# Fitting a minibinder to a glucose-specific IIA component

This site on the glucose-specific phosphotransferase enzyme IIA component from Bacillota posed a problem of mixed chemistry. Exposed hydrophobic side chains lay among histidines, serines and acidic residues, and a 93-residue helical minibinder had to accommodate them all.

Target sequence: MFSLFKKEKFKIVSPLDGQLILLKDVPDSVFSQKLMGDGFAIIPQSQVVVSPISGVAESVFPTGHAVGIKTKDGIECIVHIGLDTVELNGEGFTSLISQGDYVKAGEPIVQFDSQFIKDKGYNLTTMVVFPSGYEKDFNLGEREVKKGEVLF

Starting binder: MSEAERRIRRRIEEFLDEYFEEGSIHRSAFKRGAYRLLEEAAEAGSPGAYRAIKRLLKRVRELREQGFSEEELFDVKGRLLAEALEEIEEYRR

Here is the predicted structure of the unmutated complex.
């Protein structure tokens, strides 16, 4: 049996540099009430979003503001960039991956132009939520995090 | 009603039917269905539909906490659908 291929442990990394906050503190009731699942949020200080988990990009929204990633074990994760940012209809977002791509935790998936989006009046708080296949207490406290930093 | 609106109406009806017809509330099924609705609204290029679906999800949660008889639940589904479609039309400017 070869062991040249290391089995990657499941981990969740921060998708951005920024301030980690609890979902309950997100000013969007769909997310703060966990209607899309439990998770955490980042108030971003960087503009390249990396995947929080390793998996298949099962959905890449055409507007670029949301990406769904699924592991082969059935864990589903959604990265939703900003509040109401679907209204920009893709302006300010560049998808770096395509639907069906395999991505590793820490791999770039979306780039956004934070100045442009903020100038349009949008909040860039970014949510990482788990609608299915993963149950965890996301009481991480509030702190600064670095893009790619392992959180779980 | 436009083709996009007919498709969104059908998707919302399917979501409500699935969610209310199971007899019990499966939180994972609700969350997956909600995400799919939002994805479909974004694919249709309709931020108005996206926002209407977010309001629908909040309304479904609020009404679930109140409890309903089987007959009341049927009327609630119809009202939720009508509210969502009205919101979509408000943002078709």
């Amino acid at each position: 049996m070869f062991s040249l291929f290391k089995k990657e442990k499941f981990k969740i990394v921060s998708p951005l540099d920024g301030q980690l906050i609890l979902l309950k503190d997100v000013p969007d009731s769909v997310f703060s009430q966990k209607l899309m699942g439990d998770g955490f949020a980042i108030i971003p200080q960087s503009q390249v979003v990396v995947s929080p988990i390793s998996g298949v990009a099962e959905s890449v929204f055409p507007t670029g503001h949301a990406v769904g990633i699924k592991t082969k074990d059935g864990i589903e994760c959604i990265v939703h960039i900003g509040l109401d940012t679907v209204e920009l209809n893709g302006e300010g977002f560049t998808s770096l991956i395509s639907q069906g791509d395999y991505v590793k935790a820490g791999e770039p998936i979306v780039q956004f132009d934070s100045q442009f989006i903020k100038d349009k009046g949008y909040n860039l708080t970014t949510m990482v939520v788990f609608p299915s296949g993963y149950e965890k207490d996301f009481n991480l406290g509030e702190r600064e995090v670095k893009k790619g930093e392992v959180l779980f | 009603m436009s083709e996009a609106e007919r498709r969104i109406r059908r998707r919302i009806e399917e979501f409500l039917d699935e969610y209310f017809e199971e007899g019990s509330i499966h939180r994972s099924a609700f969350k997956r269905g909600a995400y799919r609705l939002l994805e479909e609204a974004a694919e249709a290029g309709s931020p108005g539909a996206y926002r209407a679906i977010k309001r629908l999800l909040k309304r479904v949660r609020e009404l679930r906490e109140q409890g309903f008889s089987e007959e009341e639940l049927f009327d609630v589904k119809g009202r939720l659908l009508a509210e969502a479609l009205e919101e979509i039309e408000e943002y078709r400017r």

Every structure and outcome here was computed, with nothing measured in a laboratory. Each variant was compared with its parent, the best design up to that point. Replaced residues are always the binder's, and their contact partners the target's.

## Phenylalanine in place of Tyr35

Tyr35, on binder helix 2, lay against the target's Met36, Phe61 and Ile78 and hydrogen-bonded to Ser59 and the Gly68 backbone. Swapping in phenylalanine left a far stronger predicted binder, which became the parent.

The new ring lost both hydrogen bonds but kept its hydrophobic neighbours and rested against Gly68, while binder Leu38 gained contact with target Phe61. Burying a hydroxyl strips away its water, and here the hydrogen bonds probably did not repay that cost.

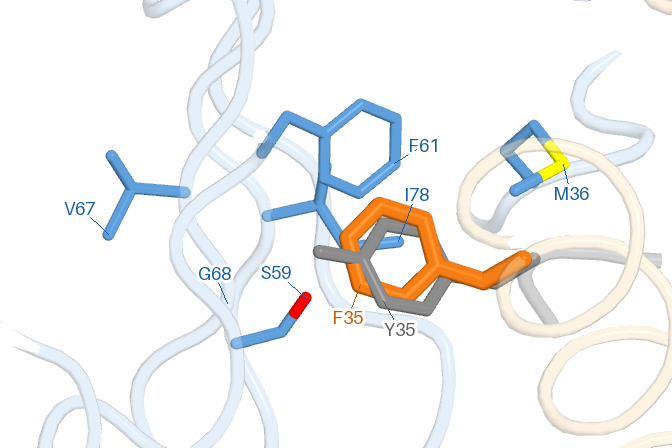
Phenylalanine (orange) in place of Tyr35 (gray), with target Met36, Ser59, Phe61 and Ile78 (blue). Here and below, any dashes link polar atoms that lie close in one sampled model; the discussion ignores those that don't recur across predictions.

## Glutamate in place of Lys31 and Ala34, valine in place of Leu57

On helix 2, Lys31 touched target Met36, Gly37 and Pro131, and Ala34 touched Met36. Leu57, on helix 3, grazed Leu35 and Met36. When these replacements were introduced, the modelled complex was far weaker, and the parent stayed.

No reliable binding pose emerged. Carboxylates beside the nonpolar Met36 were plausibly costly, although no single replacement could be blamed.

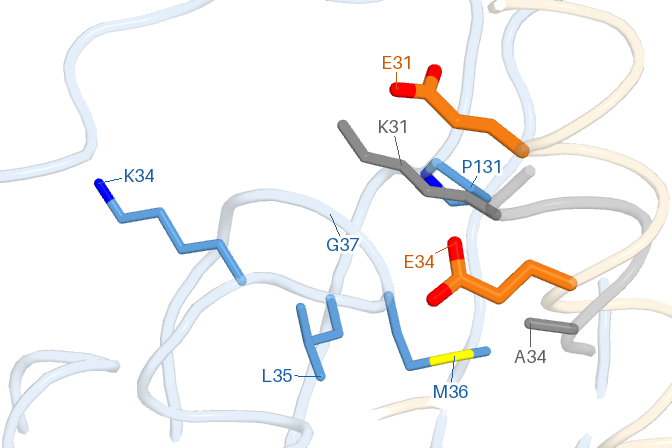
Glutamate in place of Lys31 and Ala34, overlaid on the parent's pose near target Met36 and Pro131.

## Tyrosine in place of Arg32

Arg32, on helix 2, formed a salt bridge with target Glu76 and a hydrogen bond with Ser132. The binder bearing tyrosine performed like the parent in the prediction and was set aside.

Tyrosine leaned against Glu76 without either polar link, and small contacts shifted elsewhere. Those links therefore seemed dispensable.

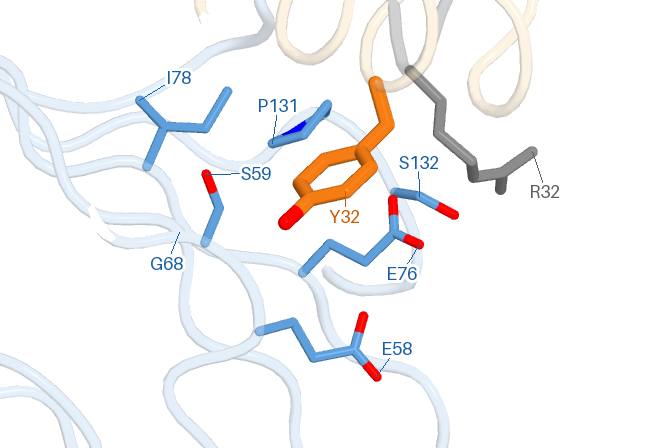
Tyrosine in place of Arg32, with target Glu76 and Ser132.

## Aspartate in place of Glu39, glutamine in place of Tyr50, tyrosine in place of Arg61

Glu39, on helix 2, hydrogen-bonded to target Ser59 and touched Phe61. On helix 3, Tyr50 lay among Phe61, His65 and Val86 and hydrogen-bonded to His65 and His80, while Arg61 touched Leu35. Due to these replacements, the predicted interaction was severely undermined, and the variant was dropped.

The binder could not be placed with confidence. Losing the well-connected Tyr50 ring was one plausible cause, and the shorter reach of aspartate another.

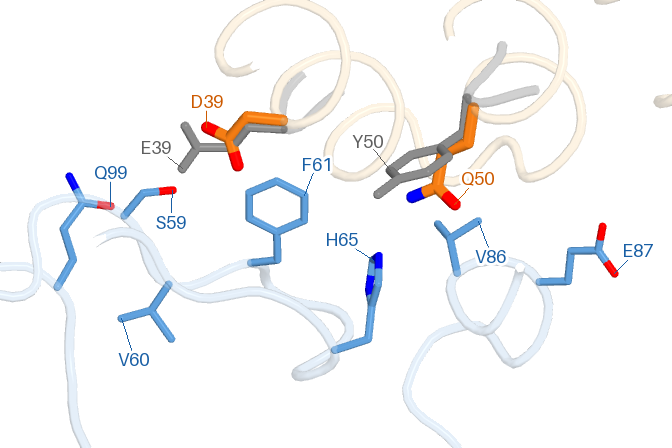
Glutamine in place of Tyr50 and aspartate in place of Glu39, overlaid on the parent's pose near target Ser59, Phe61 and His65.

## Phenylalanine in place of His26, isoleucine in place of Lys58

His26, on helix 2, had no lasting target contact, and Lys58, on helix 3, only brushed Ser29 and Leu35. Swapping in this pair gave a stronger predicted binder and a new parent.

Ile58 settled against target Ser29 and Val30, where a compact hydrophobic group probably fitted better than a flexible, charged one. Phe26 did not engage the target, but might have contributed through the binder's fold.

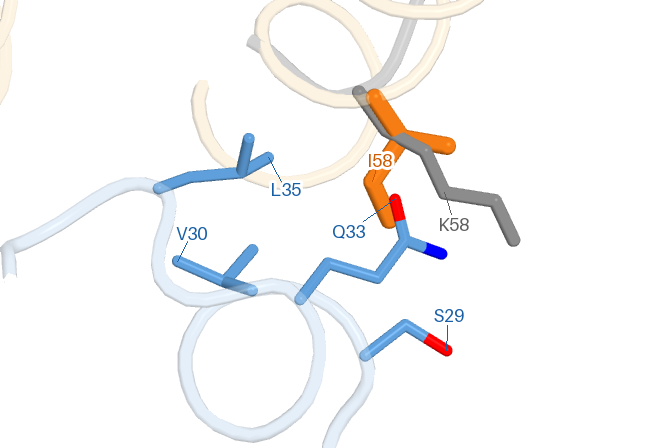
Isoleucine in place of Lys58, with target Ser29 and Val30.

## Arginine in place of Lys31

Lys31 lay along target Met36, Gly37 and Pro131. When arginine was introduced, the computed complex was essentially no different, so lysine stayed.

Arginine kept those contacts and added a hydrogen bond to the Pro131 backbone. The hydrocarbon stem common to both residues probably supplied what mattered.

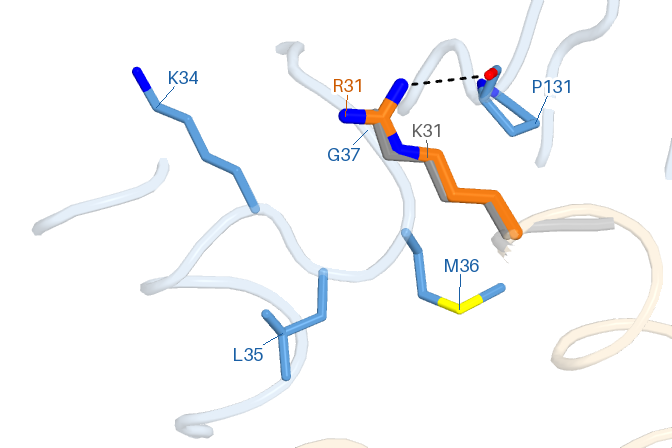
Arginine in place of Lys31, with target Met36, Gly37 and Pro131.

## Asparagine in place of Arg61

Arg61 hydrogen-bonded to the backbone of target Gln33 and touched Leu35. The binder bearing asparagine was predicted to perform like the parent, which was retained.

Asparagine also bonded to Gln33 and touched Leu35, suggesting that neither length nor charge was essential here.

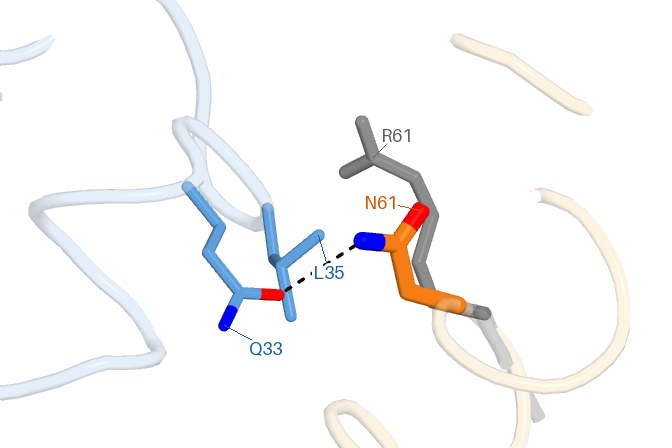
Asparagine in place of Arg61, with target Gln33 and Leu35.

## Leucine in place of Phe30, histidine in place of Phe35, tyrosine in place of Lys54

On helix 2, Phe30 skimmed target Leu35, and Phe35 nestled among Met36, Phe61, Gly68 and Ile78. Lys54, on helix 3, touched Val30 and formed salt bridges with Asp28 and Asp84. Due to these replacements, the modelled interaction was greatly undermined, and the parent stayed.

No trustworthy pose was found. Histidine brought polarity to a hydrophobic pocket and tyrosine removed the aspartates' charge partner. Either could have hurt, but the effects were not separated.

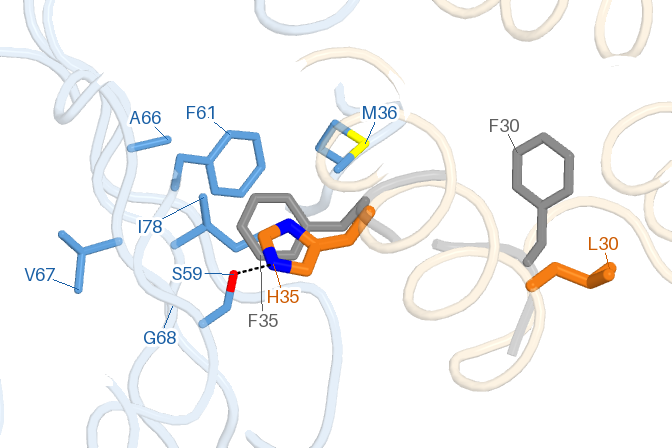
Histidine in place of Phe35 and leucine in place of Phe30, with target Met36, Phe61 and Ile78.

## Arginine in place of Gly45

Gly45, in the loop between helices 2 and 3, scarcely reached target Asn89. Swapping in arginine left an about equally good predicted binder, which was not kept.

Arginine touched Pro62 and hydrogen-bonded to the side chain and backbone of Asn89. Competition from water and the cost of ordering a long side chain may have cancelled the gain.

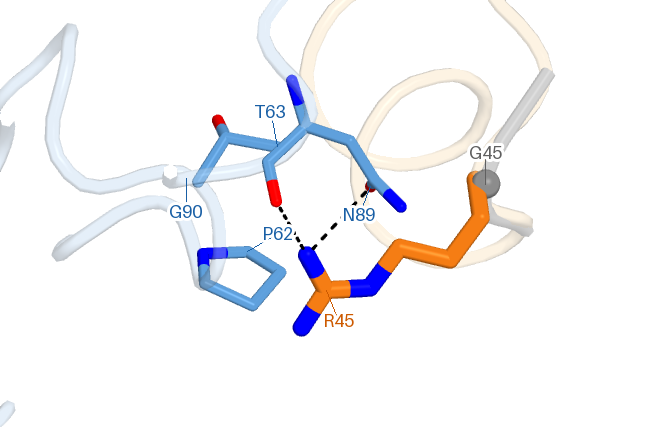
Arginine in place of Gly45, with target Pro62 and Asn89.

## Arginine in place of Lys31 and Gly45, glutamine in place of Arg93

Lys31 contacted target Met36, Gly37 and Pro131, Gly45 grazed Asn89, and the terminal Arg93 had no regular partner. When all three were replaced, the predicted complex was about as tight as before, and the parent remained.

The new arginines again bonded to the Pro131 backbone and to Asn89, while Gln93 stayed unengaged. Even together, these extra bonds apparently added little.

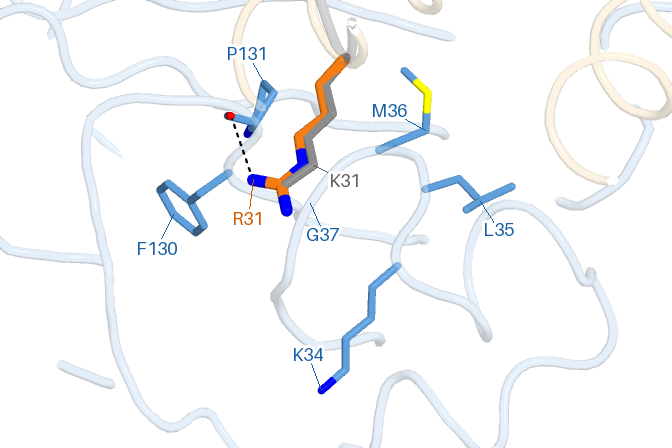
Arginine in place of Lys31, with target Met36, Phe130 and Pro131.

## Alanine in place of Tyr19, arginine in place of Gly45, asparagine in place of Arg61

Tyr19, in a loop, made no persistent target contact. Gly45 brushed Asn89, and Arg61 met Gln33 and Leu35. The binder bearing these replacements outperformed the parent in the prediction and succeeded it.

Arg45 engaged Pro62 and Asn89, Asn61 held Gln33 and Leu35, and binder Arg32 gained packing against target Ser132. Ala19 stayed off the interface. Since the other two replacements had each been neutral alone, the contacts did not explain the gain, which may have reflected the combination or an indirect effect of Ala19.

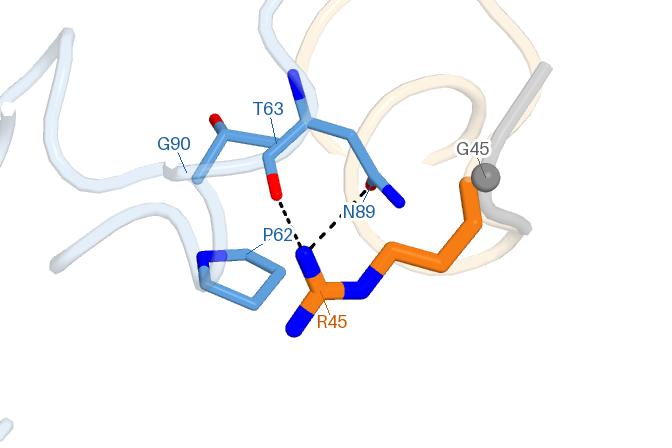
Arginine in place of Gly45, with target Pro62, Thr63 and Asn89.

## Arginine in place of Lys31, in the new parent

Lys31 still rested on target Met36, Gly37 and Pro131. With arginine there, the computed interaction was essentially undisturbed, and lysine was retained.

The bond to the Pro131 backbone returned, while binder Arg32 lost its packing against target Ser132. The two basic residues again seemed interchangeable.

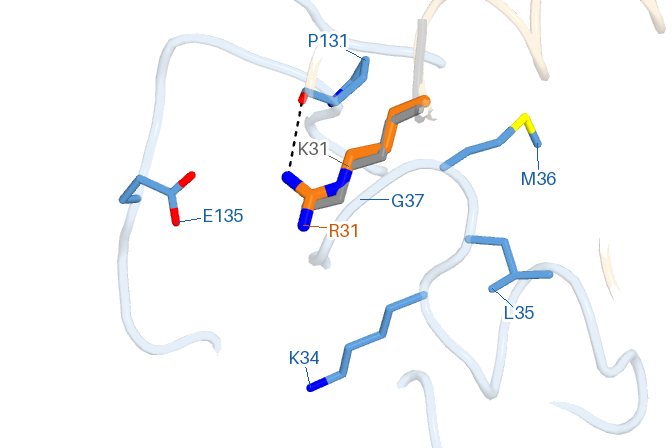
Arginine in place of Lys31, with target Met36, Pro131 and Glu135.

## Arginine in place of Lys31, glutamine in place of Glu71

Lys31 had the same partners, and Glu71, on helix 4, had no stable target contact. Swapping in both replacements left a comparable predicted binder, so neither was carried forward.

Arg31 now formed a salt bridge with target Glu135, but binder Arg32 lost packing against Glu76 and Ser132. Gln71 found no partner. One surface interaction may simply have been traded for others.

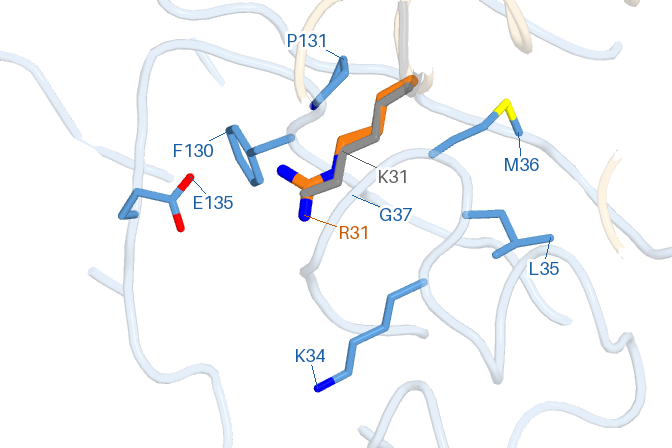
Arginine in place of Lys31, with target Phe130, Pro131 and Glu135.

## Valine in place of Phe35, lysine in place of Ile58

Phe35 filled the pocket formed by target Met36, Ser59, Phe61, Gly68 and Ile78, while Ile58 covered Ser29 and Val30. When valine and lysine were introduced, the modelled complex was weaker, and the variant was discarded.

Valine touched Met36, Ile78 and Pro131 but fell short of Ser59, Phe61 and Gly68, and lysine only grazed Ser29 and Leu35. Binder Arg32 also lost its salt bridge. Poorer packing at either replaced position could explain the decline.

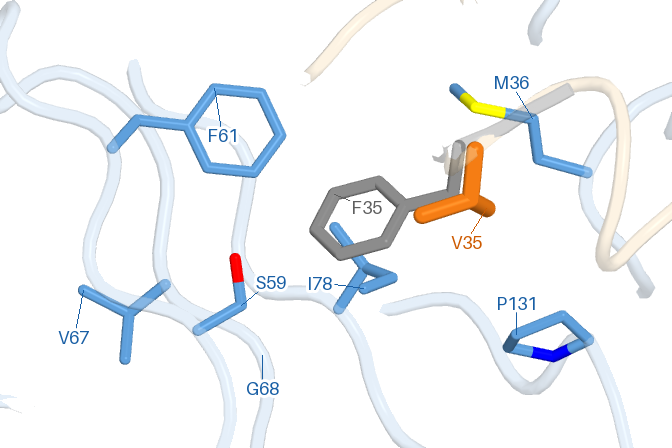
Valine in place of Phe35, with target Met36, Phe61 and Ile78.

## Tyrosine in place of Phe35, glycine in place of Ala42

Phe35 occupied its pocket, and Ala42, two turns along helix 2, touched target Phe61. The binder bearing tyrosine and glycine was predicted to fall far short of the parent and was rejected.

Tyrosine bonded to Ser59 but lost Phe61 and Gly68, glycine hardly reached Phe61, and contacts made by binder Ala34, Glu43 and Arg45 slipped. The hydroxyl was probably unfavorable again, and glycine may also have loosened the helix.

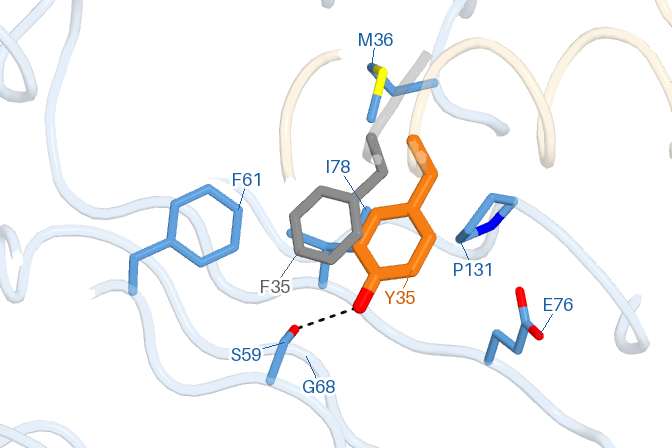
Tyrosine in place of Phe35, with target Met36, Ser59 and Phe61.

## The final design and the target's preferences

The best design carried alanine in place of Tyr19, phenylalanine in place of His26 and Tyr35, arginine in place of Gly45, isoleucine in place of Lys58 and asparagine in place of Arg61. Its interface was confidently modelled, and its predicted binding far surpassed that of the starting binder.

Final binder: MSEAERRIRRRIEEFLDEAFEEGSIFRSAFKRGAFRLLEEAAEARSPGAYRAIKRLLIRVNELREQGFSEEELFDVKGRLLAEALEEIEEYRR

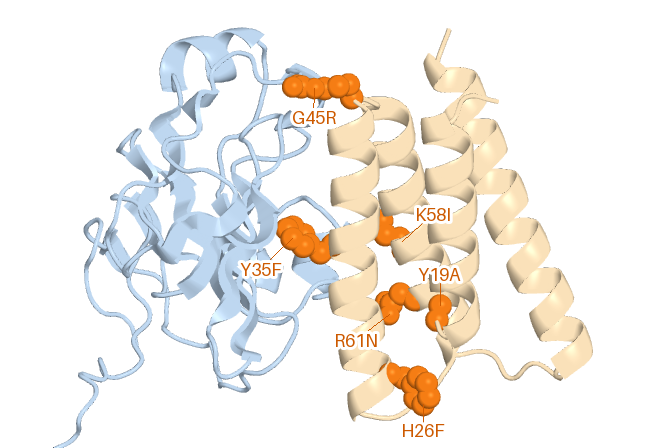
The final complex, with the target pale blue, the binder pale orange and the replaced side chains as orange spheres.

Most clearly, the predictions favored a nonpolar aromatic ring at binder position 35, against target Met36, Phe61 and Ile78. Phenylalanine beat tyrosine directly, while histidine and valine appeared only in combinations that fared worse. Binder Ala34, Leu38 and Ala42 extended this hydrophobic face.

On helix 3, the favored designs kept Tyr50 bonded to target His65 and His80, and a positive Lys54 beside target Asp28 and Asp84. Hydrophobic Ile58 appeared to suit target Val30, though none of these three positions was tested alone.

The rim was more tolerant, accepting lysine or arginine at binder position 31, arginine or tyrosine at 32, glycine or arginine at 45, and arginine or asparagine at 61. Extra hydrogen bonds there brought no predicted gain by themselves. The predictions argued against polar or undersized side chains at position 35 and, more tentatively, against acidic groups near target Met36, glycine within helix 2, and giving up binder Tyr50 or Lys54.